# Designing a minibinder against corrinoid adenosyltransferase

Our target is corrinoid adenosyltransferase from Spirochaetota.

Target sequence: MSIITKTGDEGSTGLWSGERIGKDSPRVEAYGTIDELSSALGIARHLCIQDNVLCAIEYIQRLLFRVGGELASLGMPFDHPINEDDEKTIEEKTKELEIRIPIRSFVVPGMTGGSAALDLARTIARRAERRVVALSRIEHVSPVLMRALNRLSDYIYMLAREEEAAQGKLTFI

Starting binder: DDEEIEYYFFNKFQVILDRFESDPEIREEIEEAYEEVIEYIEENEDDEDLEELIAFLRFIAKNLAFILELLDQ

Modelled complex:
Amino acid sequence: MSIITKTGDEGSTGLWSGERIGKDSPRVEAYGTIDELSSALGIARHLCIQDNVLCAIEYIQRLLFRVGGELASLGMPFDHPINEDDEKTIEEKTKELEIRIPIRSFVVPGMTGGSAALDLARTIARRAERRVVALSRIEHVSPVLMRALNRLSDYIYMLAREEEAAQGKLTFI
Amino acid sequence: DDEEIEYYFFNKFQVILDRFESDPEIREEIEEAYEEVIEYIEENEDDEDLEELIAFLRFIAKNLAFILELLDQ
């Protein structure tokens, strides 16, 4: 840990809590967890076999470049912000899956290798959302980005179910 | 300074995001940006005063590597 004094006096590096946050700062945690999510989806991409699921994973990974960039850009211009069309697209794609795959009870997670990876990615997406909420308490974070990220975990959940259902593996408790 | 380095690499990343799906020559630029950011990380990663900057640069490097992987598909 740093030796930063809490006095904030002259010549000192000042109060550290906001100026010398290393790898565990809220900003670093937020875009670091987005990186982790993209990596988890990379694993899922190698394990899933349904074409529409694979296309969706790639769409999400491309979206995550922009999510991560926007989170990392705090105070710098960024030309690729998450917008309302992105949020709408995620919501519409999720609803399309919900109509095809009615979830009528608790689902047994991970009945295929691909769906197991997607279920893990969903838990990471939910953690990423919590990191972004924590960041939003000290920095401005776009409400559109936060809503899109919130919807993304539901989309990943339904992609896991699509992967299972198309293979006859979707299992309810 | 740290802000200038962040700005430099972030702007390279933005240019790549804007172009990577439409510019057939972008791969070389991505590879050059990746090598440059990795070199900076390697030269500075042991400096505890730069921990947040290095974390940011590792994020940039990982995303450039992912873009290169997508282009290989």

Every structure and outcome here is a computational prediction, not a measurement.

## Q14T

We begin with Q14T. The binder's Gln14, in helix 1, hydrogen-bonds to the target's backbone at Pro77 and Asp79 and rests against Phe78. Were the binder to take on this mutation, the predicted result would be a large loss of binding. No reliable pose emerges, perhaps because short, branched threonine cannot reproduce the amide's hydrogen bonds.

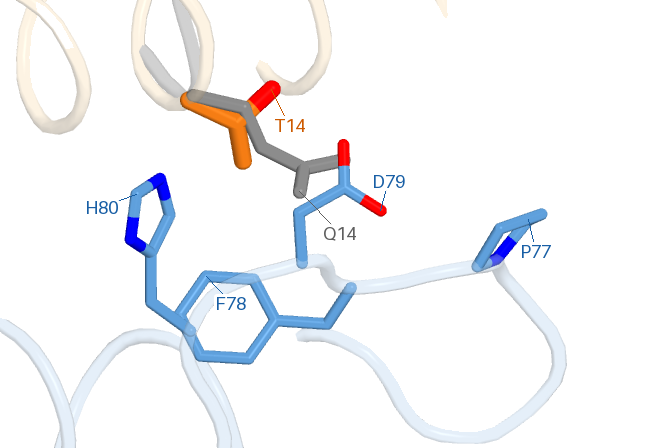
Q14T laid onto the earlier pose, with the old side chain gray, the new orange, and the target's Pro77 through His80 blue. Here and below, any dashes link polar atoms that lie close in one sampled model; some don't hold up in repeat predictions, and the text doesn't count them.

## E21L and E69V

The binder's loop residue Glu21 forms a salt bridge with the target's Arg62, while Glu69, in helix 3, grazes the target's His46. The mutant complex is likely far looser than with the current lead, our starting design. Its placement is uncertain. We might suspect the missing charge pair, but neither mutation is isolated.

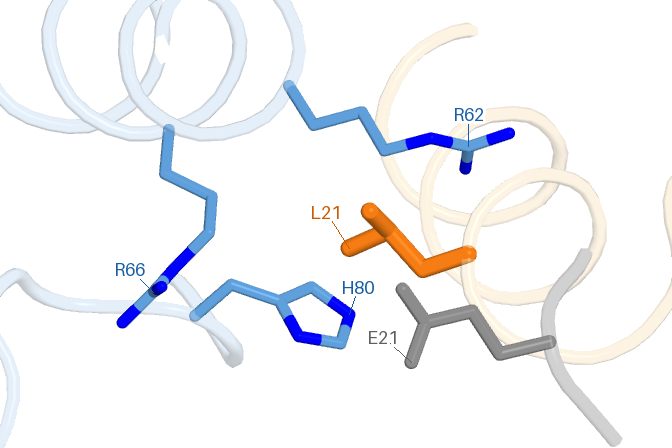
E21L beside the target's Arg62, Arg66 and His80.

## F10D, F20V and A55L

The binder's Phe10 lies against the target's Gly69, Ser73, Met76 and Phe78, Phe20 against its Arg62 and Phe65, and Ala55 against its Val28. In the predictions, this mutant behaves as a severely compromised binder. It finds no convincing pose, plausibly because two rings disappear and a charge enters a largely nonpolar patch.

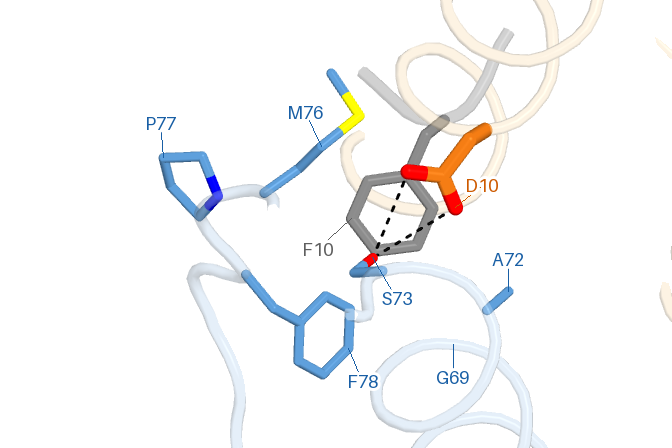
F10D among target residues including Gly69, Ser73, Met76 and Phe78.

## F13A

The binder's Phe13, in helix 1, only brushes the target's Phe65 and Gly69. Were it to become alanine, we would expect a large loss of binding. The binder no longer docks reliably. Such light contacts don't explain that; the ring may support the binder's own fold.

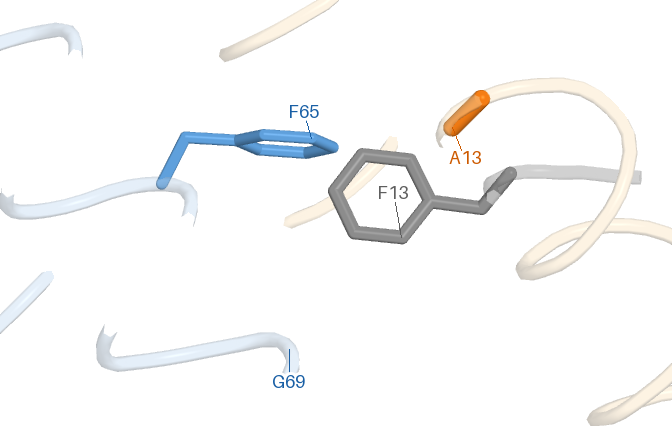
F13A beside the target's Phe65 and Gly69.

## Q14M, F56Y and E69Y

On the binder, Gln14 holds the target's loop backbone, Phe56 meets its Tyr31 and Ala72, and Glu69 skims its His46. The complex bearing these mutations is likely much looser than with the current lead. No trustworthy pose appears. Losing the amide at position 14 could again contribute.

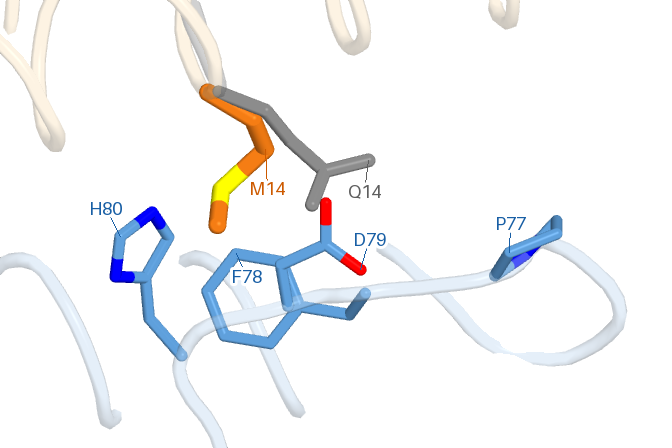
Q14M laid onto the earlier pose, beside the target's Pro77 through His80.

## F66R

Now take the binder's Phe66, in helix 3, which sits against the target's Ser38, Ser39 and Phe65. Mutant F66R behaves, as modelled, as an improved binder, and becomes the current lead. Arginine still touches the target's Phe65, while adding a salt bridge to Asp35 and hydrogen bonds to Ser39 and the Asp35 backbone. This patch seems to suit a polar partner.

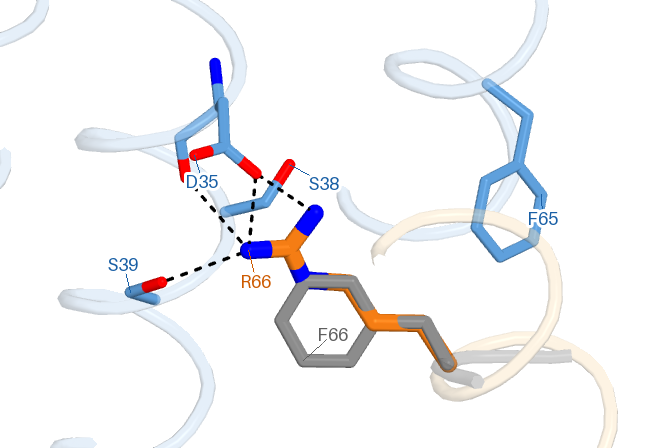
F66R with the target's Asp35, Ser38, Ser39 and Phe65.

## F10V, A55F and N63M

The binder's Phe10 nestles by the target's Met76 and Phe78, Ala55 by its Val28, and Asn63 by its Phe65. Were the binder to adopt all three mutations, predicted binding would fall sharply. The pose is unresolved. Valine may underfill its site, or the new phenylalanine may crowd its neighbours.

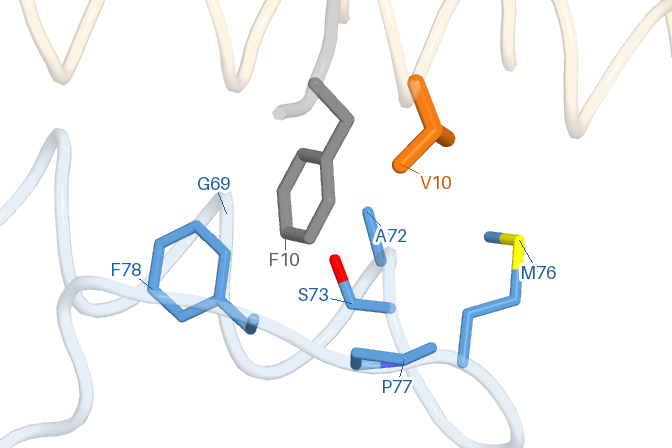
F10V among target residues including Ala72, Met76 and Phe78.

## Q14N and L70M

The binder's Gln14 runs along the target's loop from Pro77 to His80, and Leu70, in helix 3, touches the target's Phe65. This mutant's complex is likely tighter than with the current lead, so we carry both mutations forward. Asn14 gives up the bond to the target's Pro77 but engages both backbone and side chain of Asp79. Flexible Met70 spreads across the target's Glu58, Gln61, Arg62 and Phe65. Either change could explain the gain.

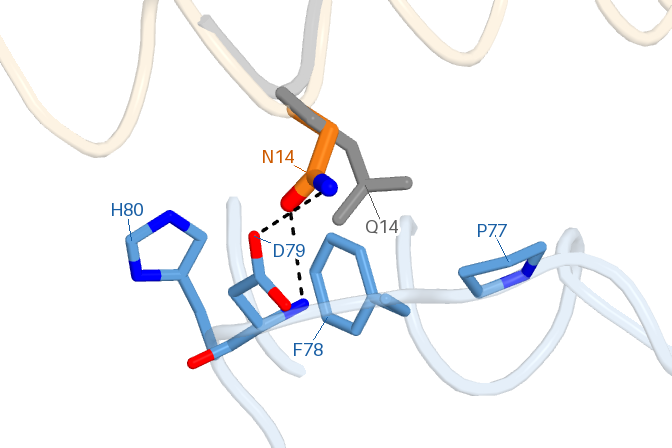
Q14N beside the target's Pro77 through His80.

## N14Y, D18Y and E21K

The binder's Asn14 and Asp18 hold the target's loop at Asp79 and His80, while Glu21 pairs with the target's Arg62. This mutant is predicted to be a badly compromised binder. We get no dependable pose. The tyrosines may be too bulky, and lysine may repel that arginine.

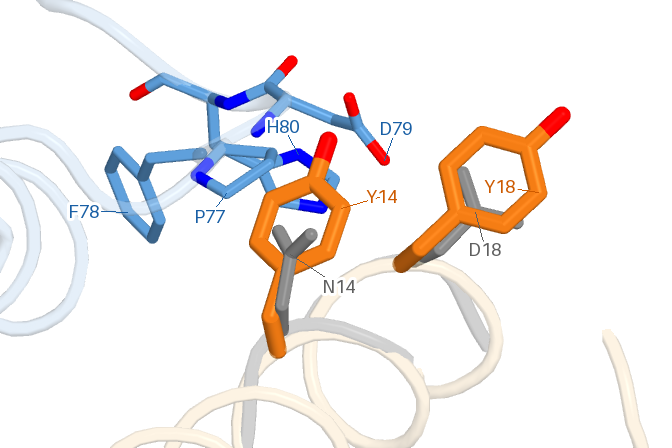
N14Y and D18Y laid onto the earlier pose, beside the target's Pro77 through His80.

## D18E, F20W and N63Q

The binder's Asp18 contacts the target's His80; its own Phe20 and Asn63 both lean on the target's Phe65. Were the binder to take on these mutations, the computed result would be improved binding, making this our current lead. Glu18 keeps its predecessor's contacts, Trp20 also reaches the target's Arg62, and Gln63 hydrogen-bonds to the target's Asp35. Similar chemistry with longer reach may help, though we cannot divide the credit.

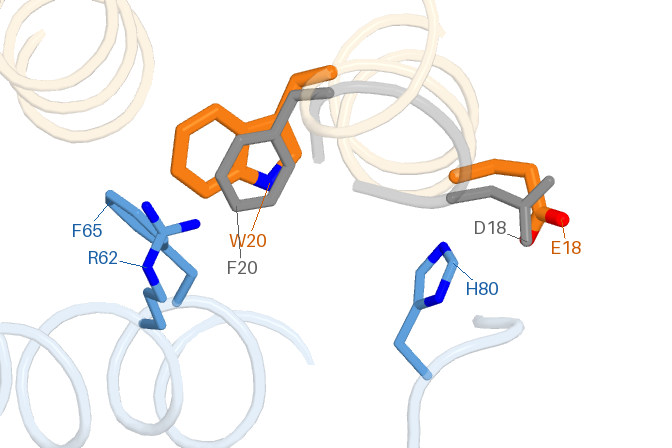
F20W and D18E with the target's Arg62, Phe65 and His80.

## E52K, F56Y and Q63E

Along the binder's helix 3, Glu52 touches the target's Gly22 and Val28, Phe56 its Tyr31, Ala72 and Met76, and Gln63 its Asp35 and Phe65. The mutant complex is likely far looser than with the current lead. Lys52 pairs with the target's Asp24 and Tyr56 bonds to its Ala72 backbone, but Glu63 loses the bond to its Asp35. Repulsion between those two acids may outweigh the new contacts.

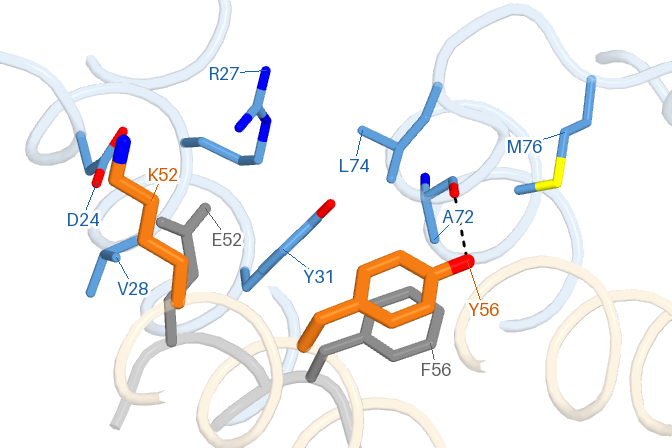
F56Y and E52K with target residues including Asp24, Tyr31 and Ala72.

## Y7H and E52S

The binder's Tyr7, in helix 1, rests on the target's Met76, and Glu52 on its Gly22 and Val28. As modelled, this mutant behaves much like the current lead, which we keep. His7 retains the methionine contact, Ser52 hardly reaches the target, and the binder's Phe56 loses its backbone bond to the target's Tyr31. Neither replaced side chain appears essential.

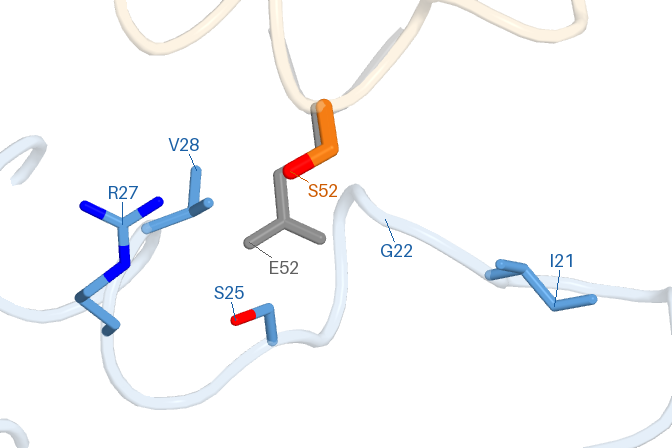
E52S near target residues including Gly22, Arg27 and Val28.

## R66N

The binder's Arg66 bonds with the target's Asp35, Ser38 and Ser39 and touches Phe65. Were it to become asparagine, we would expect essentially no change in binding, so arginine stays. Asn66 keeps only the phenylalanine contact, while the binder's Lys62 picks up the target's Ser39, perhaps compensating. Polarity may matter more here than the salt bridge.

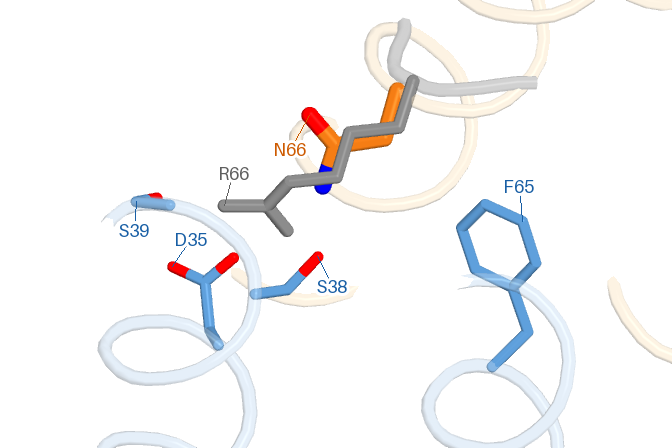
R66N with the target's Asp35, Ser38, Ser39 and Phe65.

## F10M, I41V and F59W

The binder's Phe10 fills the site between the target's Gly69 and Phe78, and Phe59 covers the target's Tyr31, Asp35, Gly68 and Ala72. Ile41, in binder helix 2, makes no lasting contact. This complex is likely looser than with the current lead. Met10 loses the target's Gly69, Trp59 gains it, and the binder's Asn14 trades some loop hydrogen bonds. Losing the ring at position 10 is one possible cause.

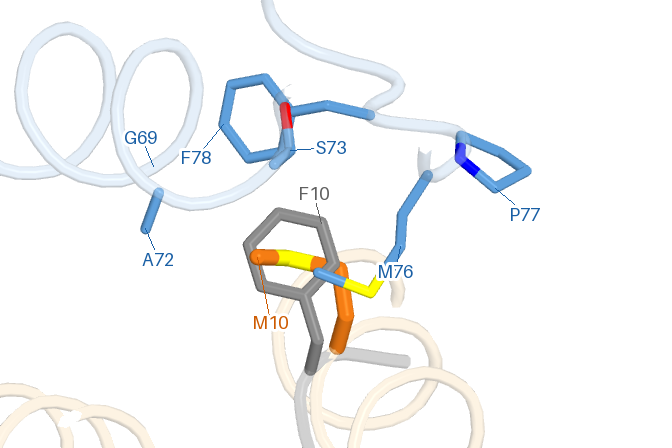
F10M among target residues including Gly69, Met76 and Phe78.

## E18N and E21R

The binder's Glu18 contacts the target's His80, and Glu21 forms a salt bridge with the target's Arg62. In the predictions, this mutant behaves as a greatly weakened binder. Asn18 bonds to the target's Asp79 and His80, but the binder's Asn14 lets go of that histidine. Arg21 puts positive charge beside the target's Arg62, a plausible penalty.

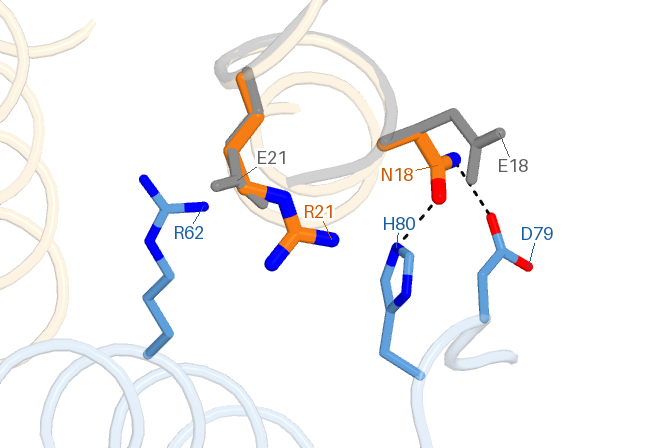
E18N and E21R, with the old binder laid onto the new pose, beside the target's Arg62, Asp79 and His80.

## E3R

Glu3, early in the binder's helix 1, has no consistent target partner. Were it to become arginine, predicted binding would be about the same, and the current lead stands. Arg3 merely grazes the target's Leu74, probably too peripheral to matter.

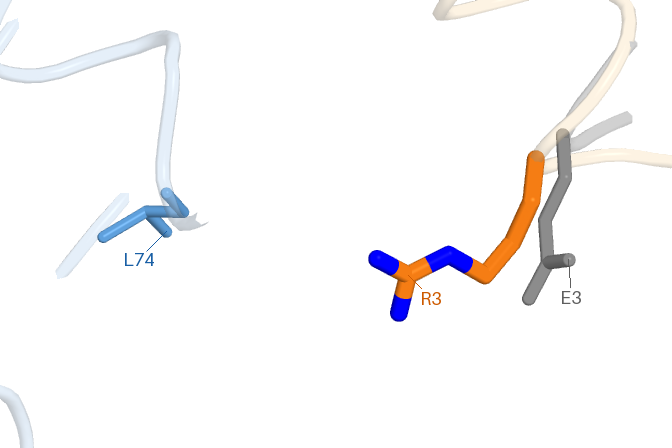
E3R near the target's Leu74.

## What this target wants

Our best design carries Q14N, D18E, F20W, N63Q, F66R and L70M, and is predicted to bind far better than the start, with a confidently modelled interface.

Final binder: DDEEIEYYFFNKFNVILERWESDPEIREEIEEAYEEVIEYIEENEDDEDLEELIAFLRFIAKQLARILEMLDQ

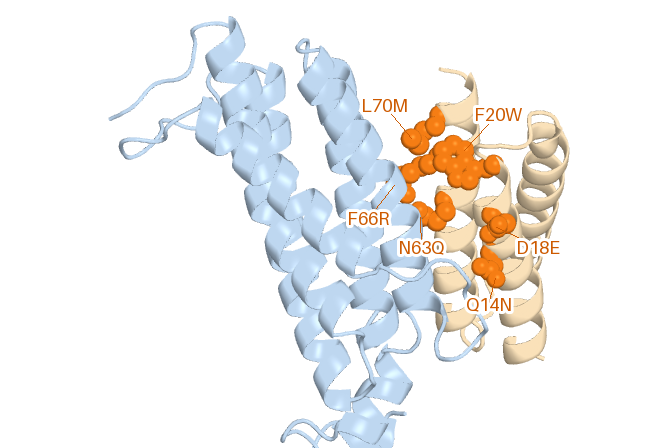
The final complex, with the target pale blue, the binder pale orange, and side chains that differ from the start as orange spheres.

The predictions favor a nonpolar face on binder helices 1 and 3. The binder's Phe13, Leu17, Trp20, Ile67 and Met70 gather around the target's Phe65, with rings at binder positions 10, 56 and 59 around the target's Ala72.

They also favor matched polar groups on the binder: an amide at 14 for the target's Asp79 loop, acids at 18 and 21 for its His80 and Arg62, glutamine at 63 for its Asp35, and arginine or asparagine at 66. Binder positions 3, 7 and 52 appear to tolerate some change.

They argue most directly against threonine at 14 and alanine at 13. Combined mutations also suggest avoiding loss of the ring at 10, bulk at 55, positive charge at 21 and negative charge at 63.